An 88-residue minibinder against an ADF-H domain protein

The binder covers a largely helical face of the ADF-H domain-containing protein from Blepharisma stoltei, along with neighbouring strands, loops and the target's N-terminus. None of these binders has been made or tested, and every structure and outcome is computed.

Target: MVDANLNVDDACVNAFNRLKLTKDIRFVIFKVEGESQVIVERVGDLASTYQDFVSSLPHNEPRFVVYDYEFRKDDGITSNKIVFIHWSPDNSIVKNKMIYASTKENLKRRFSGIHREVQACSVSEVEESEIVQALR

Starting binder: SVVTSRRLLARSVGLPERSSPEGEEALARAFIAYMFPNATDLELTAEEVIAEGVRRYTFTFRSRGRRYRFVVEVDGDTVRLSPEELPQ

Backbone model:
Amino acid sequence: MVDANLNVDDACVNAFNRLKLTKDIRFVIFKVEGESQVIVERVGDLASTYQDFVSSLPHNEPRFVVYDYEFRKDDGITSNKIVFIHWSPDNSIVKNKMIYASTKENLKRRFSGIHREVQACSVSEVEESEIVQALR
Amino acid sequence: SVVTSRRLLARSVGLPERSSPEGEEALARAFIAYMFPNATDLELTAEEVIAEGVRRYTFTFRSRGRRYRFVVEVDGDTVRLSPEELPQ
Repeated sequence: MVDANLNVDDACVNAFNRLKLTKDIRFVIFKVEGESQVIVERVGDLASTYQDFVSSLPHNEPRFVVYDYEFRKDDGITSNKIVFIHWSPDNSIVKNKMIYASTKENLKRRFSGIHREVQACSVSEVEESEIVQALR
Repeated sequence: SVVTSRRLLARSVGLPERSSPEGEEALARAFIAYMFPNATDLELTAEEVIAEGVRRYTFTFRSRGRRYRFVVEVDGDTVRLSPEELPQ
């Protein structure tokens, strides 16, 4: 029996602050480790493309993601919006899907300034055009 | 199975915390629909009092060509979630 009220490793909050406040990373991928805590699995630097992010997602395991999406206007001015993505691919083990779904609020409540939250169950649901549309 | 709290589940699906059987059923249904957004035929097939103050809700549904039974047991503020894929 797994308690879904998992501990959130301090590194998760630190990584989110780098993304939101320091603005020196593009995305963070979070993973449930050992059915006991949420940890940072991967950080994407500012040179990371959206495709680099999508390619980092496991095909058969859930993850949580924060992505700092940069909109560039014609005048060179940029606007940034943060999306929280619950990656829950359809072929994940059901126990894992349940652990992530149940603990999502433990992680998300540590983050302020999320513009949108999405759940994606397939690559098509996490495509860049879908995320851009969700952020508008 | 996974154990969580009524409060955390309710927040995750945007529903109020309610202790009535109707409120508990709505919470369980909303959480299952969140976990399995492609679910069809989501039905409550049993609702039982299994001990003093403990209610069990059994759902069945289909998702992506597979059948599931999802048991939700509510014991005060504690919720136990037990999904299971059914054979063909």

The binder's first strand pairs with the target's N-terminal residues, while its second helix and last strand lie against target V94, K97, M98, A101 and S102. Beside these are target H86, K104 and Q119, and the loops bearing D90 and C121. Each trial makes replacements in the parent, meaning the best binder so far, and is compared with it.

Trial 1. The predicted affinity of the R80K variant comes out even with the parent's. On the binder's last strand, either arginine or lysine rests against target M1, so the guanidinium group seems to offer nothing special. The parent keeps R80.

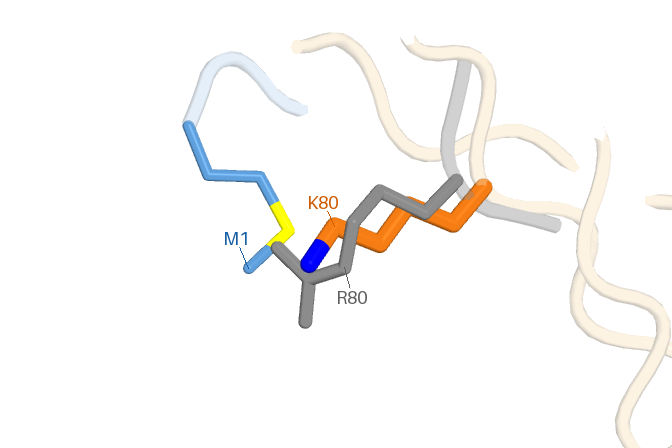
R80K beside target M1, with the old side chain in gray, the new one in orange and target residues in blue, as in all the close-ups. Dashes in these pictures mark polar contacts in a single prediction; the text follows the consensus of the predictions, so the two can differ.

Trial 2. With F70L and P83T together, the modelled complex is much looser. Position 70, on the fourth strand, only grazes target M98 with either side chain. P83, on the last strand, sits against target V94 and M98, whereas threonine holds only V94. The binder's first strand also loses backbone hydrogen bonds to target V2 and a contact with A4. Poorer cover of this hydrophobic patch may contribute, but the replacements cannot be judged separately, and neither is kept.

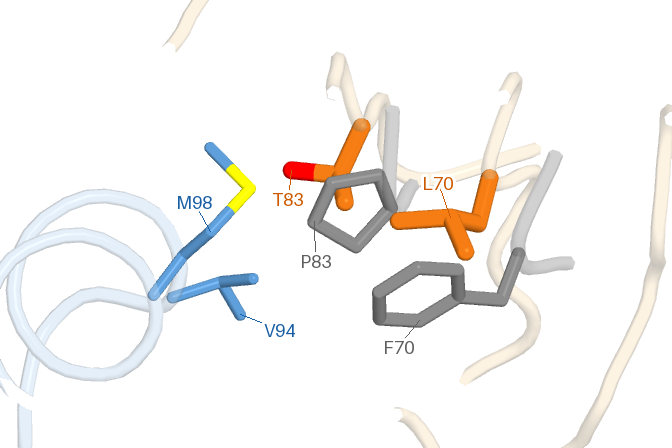
P83T and F70L with target V94 and M98.

Trial 3. Binding after S1N and Y34F is predicted to be far weaker. The binder's first residue keeps its backbone hydrogen bond to target V2. Y34, on the second helix, lays its ring against target H86, A101, K104 and Q119, and hydrogen-bonds to H86 and K104. Phenylalanine retains most of the packing and the backbone bond to Q119, but loses the bond to H86 and all contact with K104. The missing hydroxyl is the likelier culprit, although S1N is not ruled out. Both are dropped.

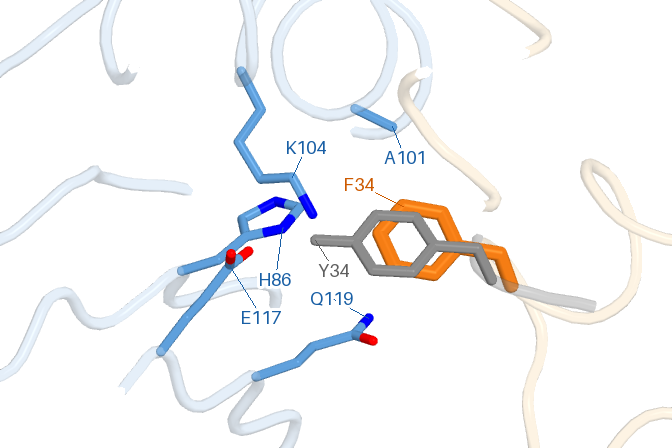
Y34F among target H86, A101, K104, E117 and Q119.

Trial 4. Once Y34H is introduced, the computed interaction weakens sharply. Histidine keeps the backbone bond to target Q119 and adds another hydrogen bond to that residue, but gives up the tyrosine's packing and its bonds to H86 and K104. A smaller polar ring apparently cannot span this site, and Y34 stays.

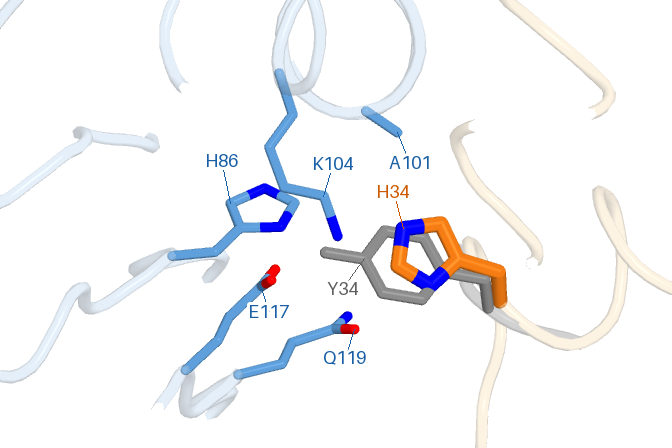
Y34H with target H86, A101, K104, E117 and Q119.

Trial 5. M35W is expected to leave the binder much less able to bind. The methionine, on the second helix, lies against target K97 and M98. With tryptophan the binder cannot be placed reliably, so there are no new contacts to read. A rigid indole may simply be too bulky where a flexible chain fits. M35 is retained.

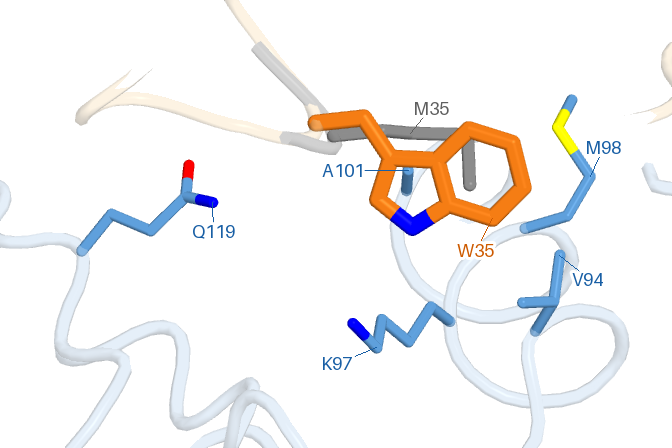
M35W near target V94, K97, M98 and A101.

Trial 6. The V3A variant matches the parent in predicted affinity. Alanine still touches target M1 and makes the same backbone hydrogen bonds to target V2 and A4. This part of the first strand seems to work mainly through its main chain. The parent keeps V3.

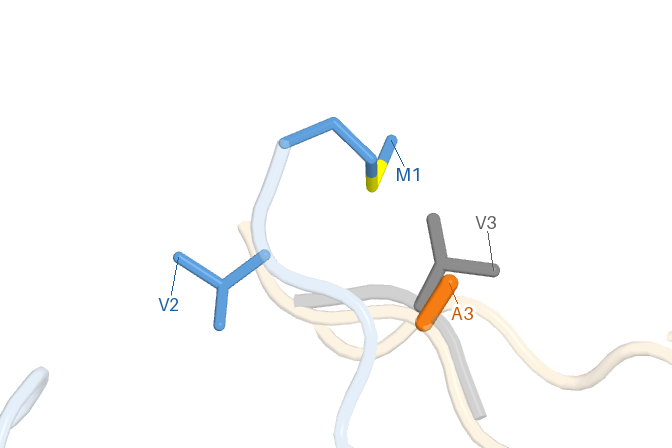
V3A alongside target M1 and V2.

Trial 7. The complex bearing L8D is likely tighter than the parent's. On the binder's first helix, leucine lies against target N5, whereas aspartate forms a salt bridge with target R109. A charge pair plausibly suits this polar edge better than a hydrophobic side chain does. The L8D variant becomes the parent.

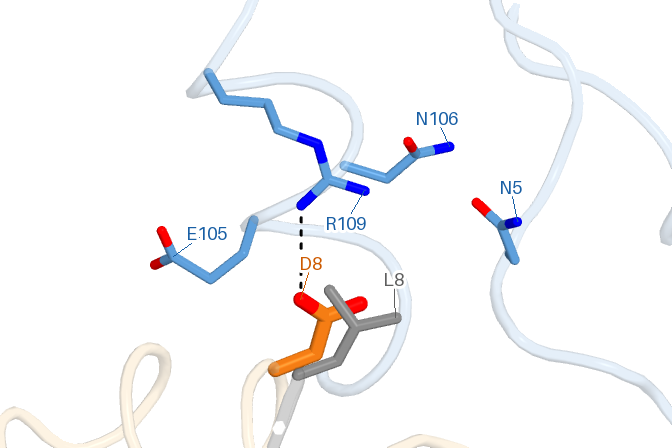
L8D with target N5, E105, N106 and R109.

Trial 8. Modelled binding after F36W is weaker. Either ring, in the loop after the second helix, rests on target V94, but the surroundings shift. Binder F31 and F70 gain contact with target M98, while binder M35 loses a backbone hydrogen bond to K97 and binder P37 leaves C121. The larger ring may be pushing its neighbours out of place, and it is not kept.

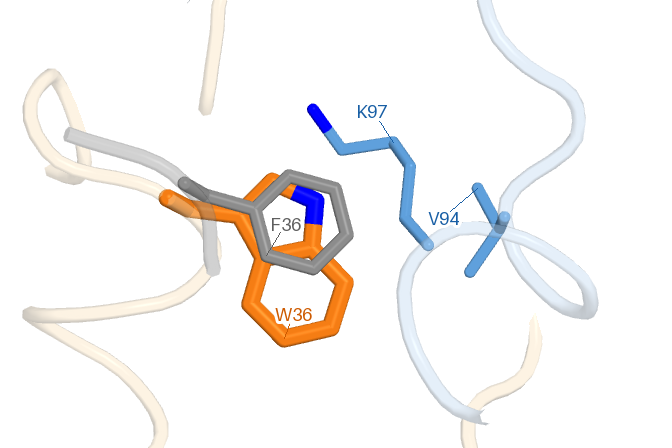
F36W beside target V94 and K97.

Trial 9. Once Y34D and L81V are introduced, the predicted interaction weakens greatly. Of the tyrosine's contacts, aspartate preserves only the backbone bond to target Q119. On the last strand, valine meets target M98, which leucine only brushes in this parent. Elsewhere, binder T4, M35 and F36 pick up contacts, while binder V2 loses some and binder S12 loses its backbone bond to target K104. Removing the tyrosine probably dominates, given trial 4, but L81V is not isolated. Neither is carried forward.

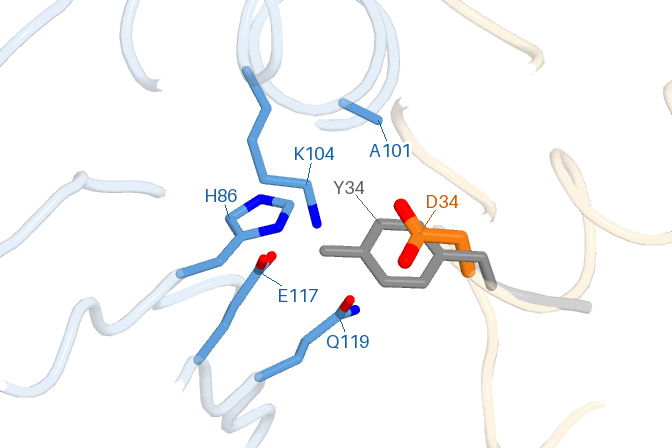
Y34D among target H86, A101, K104, E117 and Q119.

Trial 10. F31Y is predicted to leave the binder far less able to bind. The ring, on the second helix, stays against target A101, and the hydroxyl adds a hydrogen bond to S102, so the contacts do not explain the loss. Perhaps there is too little room for a hydroxyl, or burying it costs more than the bond repays. F31 remains.

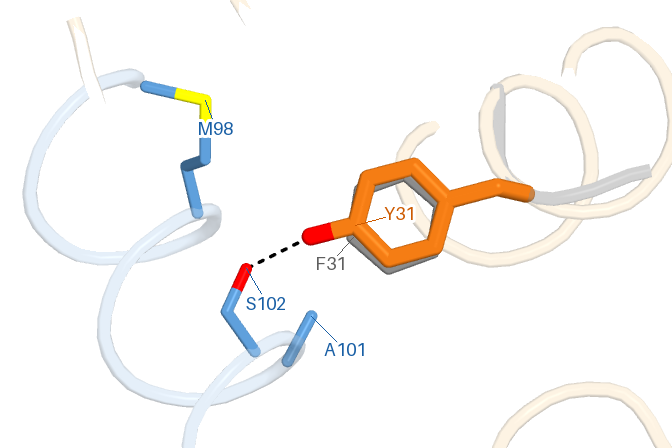
F31Y with target M98, A101 and S102.

Trial 11. In computed affinity, the M35E variant falls far behind the parent. Glutamate lies against target K97 and A101, but loses methionine's contact with M98 and the backbone bond to K97, and forms no salt bridge with that lysine. Binder F31 and F70 gain contact with M98, while binder V2 loses touch with target V2. Taken with trial 5, this suggests that the position needs a side chain both slender and nonpolar. The parent keeps M35.

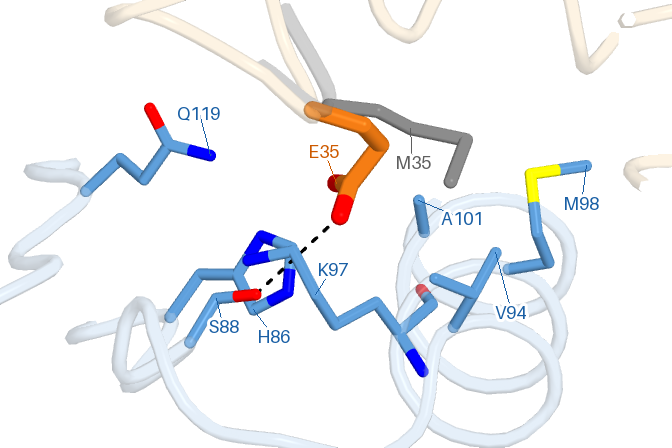
M35E with target V94, K97, M98 and A101 among the surrounding residues.

Trial 12. With F36R, the complex is likely much looser. Arginine leaves target V94, touches C121 and forms salt bridges with D90 and E125, but the binder now sits in a different pose. The charge pairs seem not to make up for the lost hydrophobic contact and the rearrangement. F36 is retained.

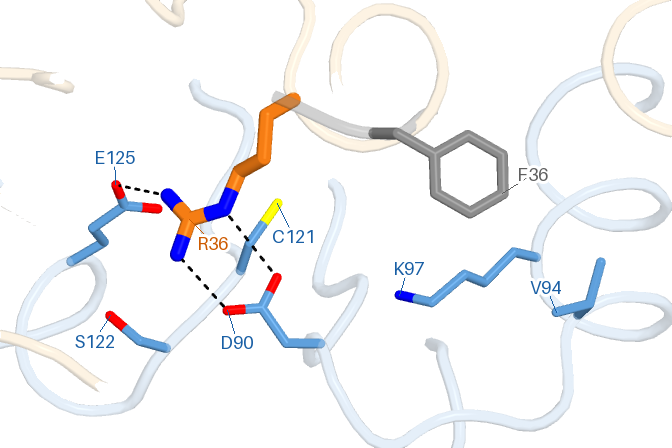
F36R with target D90, V94, C121 and E125 among the surrounding residues.

Trial 13. Binding after T4I and N38R is predicted to be stronger. On the first strand, threonine hardly reaches target A4 and S102, while isoleucine settles against both. In the loop after the second helix, asparagine skims target D90, while arginine lies along it and forms salt bridges with D90 and E125. Both changes look chemically favorable, and this trial alone cannot divide the credit. The double variant becomes the parent.

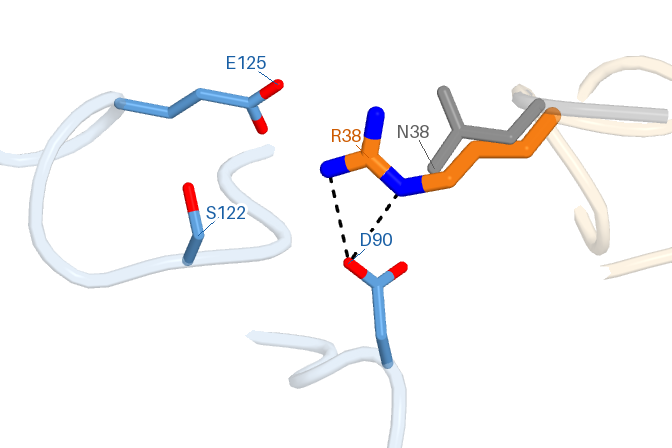
N38R with target D90, S122 and E125.

Trial 14. Once R38N is introduced, the modelled interaction persists essentially unaltered. Restoring asparagine removes this position's salt bridges to target D90 and E125, while binder R64 trades a hydrogen bond to the D90 backbone for a salt bridge with that residue, which may compensate. Since I4 is still present, the gain in trial 13 probably comes mostly from T4I. The tie leaves R38 in the parent.

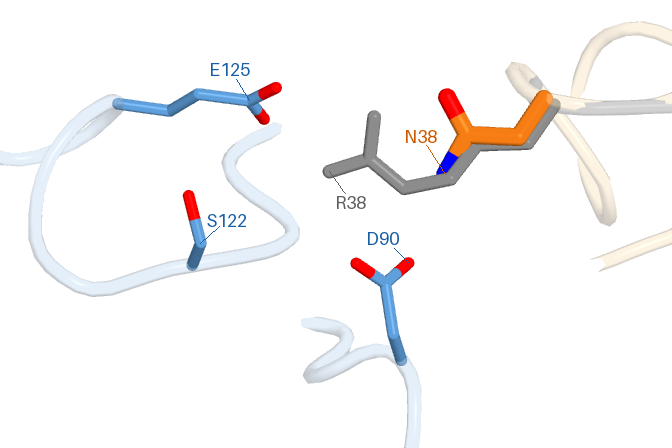
R38N with target D90, S122 and E125.

Trial 15. R11K is expected to leave the binder just as able to bind. Both side chains reach from the first helix to lie against target E105, and either long, basic residue seems adequate. R11 stays.

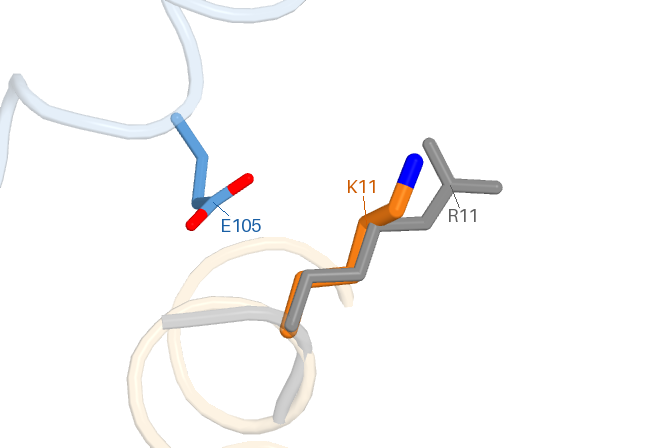
R11K beside target E105.

Trial 16. The predicted affinity of the S12A variant is level with the parent's. This first-helix residue hydrogen-bonds to target K104 through its backbone, which alanine does too, so the serine hydroxyl appears dispensable. The parent keeps S12.

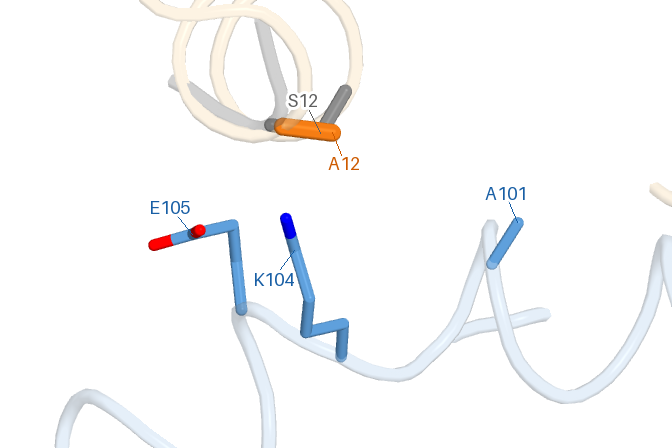
S12A near target A101, K104 and E105.

Trial 17. The complex bearing P83L is likely about as tight as the parent's. Like proline, and unlike the threonine of trial 2, leucine covers both target V94 and M98. Nearby, binder M35 shifts its packing from target K97 to A101, binder F36 gains K97, and binder V2 loses target V2. Nonpolar cover seems to matter more here than the proline ring itself. P83 is retained.

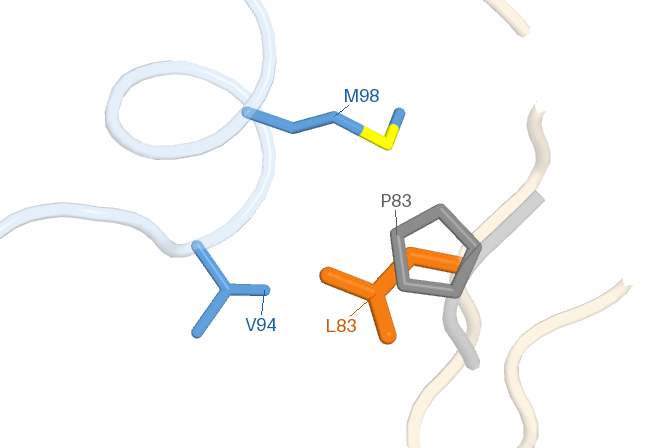
P83L with target V94 and M98.

The best design is the one from trial 13, carrying T4I, L8D and N38R. Its interface is modelled with confidence, and it is predicted to bind far better than the starting binder.

Final binder: SVVISRRDLARSVGLPERSSPEGEEALARAFIAYMFPRATDLELTAEEVIAEGVRRYTFTFRSRGRRYRFVVEVDGDTVRLSPEELPQ

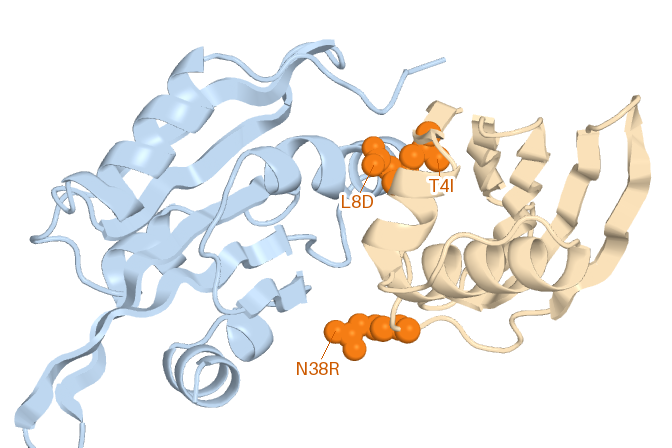
The final complex, with the target in pale blue, the binder in pale orange and the side chains that differ from the start as orange spheres.

For this target, the predictions favor a closely fitted centre on the binder's second helix and the following loop. They favor tyrosine at 34, long enough to span target H86, A101, K104 and Q119 and able to hydrogen-bond there, along with phenylalanine at 31 against A101, methionine at 35 against K97 and M98, and phenylalanine at 36 against V94. Added bulk, polarity or charge at these last three positions is best avoided, as is shortening the tyrosine, even when a new hydrogen bond or salt bridge appears.

Around that centre, the predictions favor a first strand paired with the target's N-terminus, isoleucine at 4 against target A4 and S102, aspartate at 8 facing target R109, and a nonpolar residue at 83 over target V94 and M98. Binder positions 3, 11, 12, 38 and 80 tolerate the alternatives tried, with little predicted change in binding.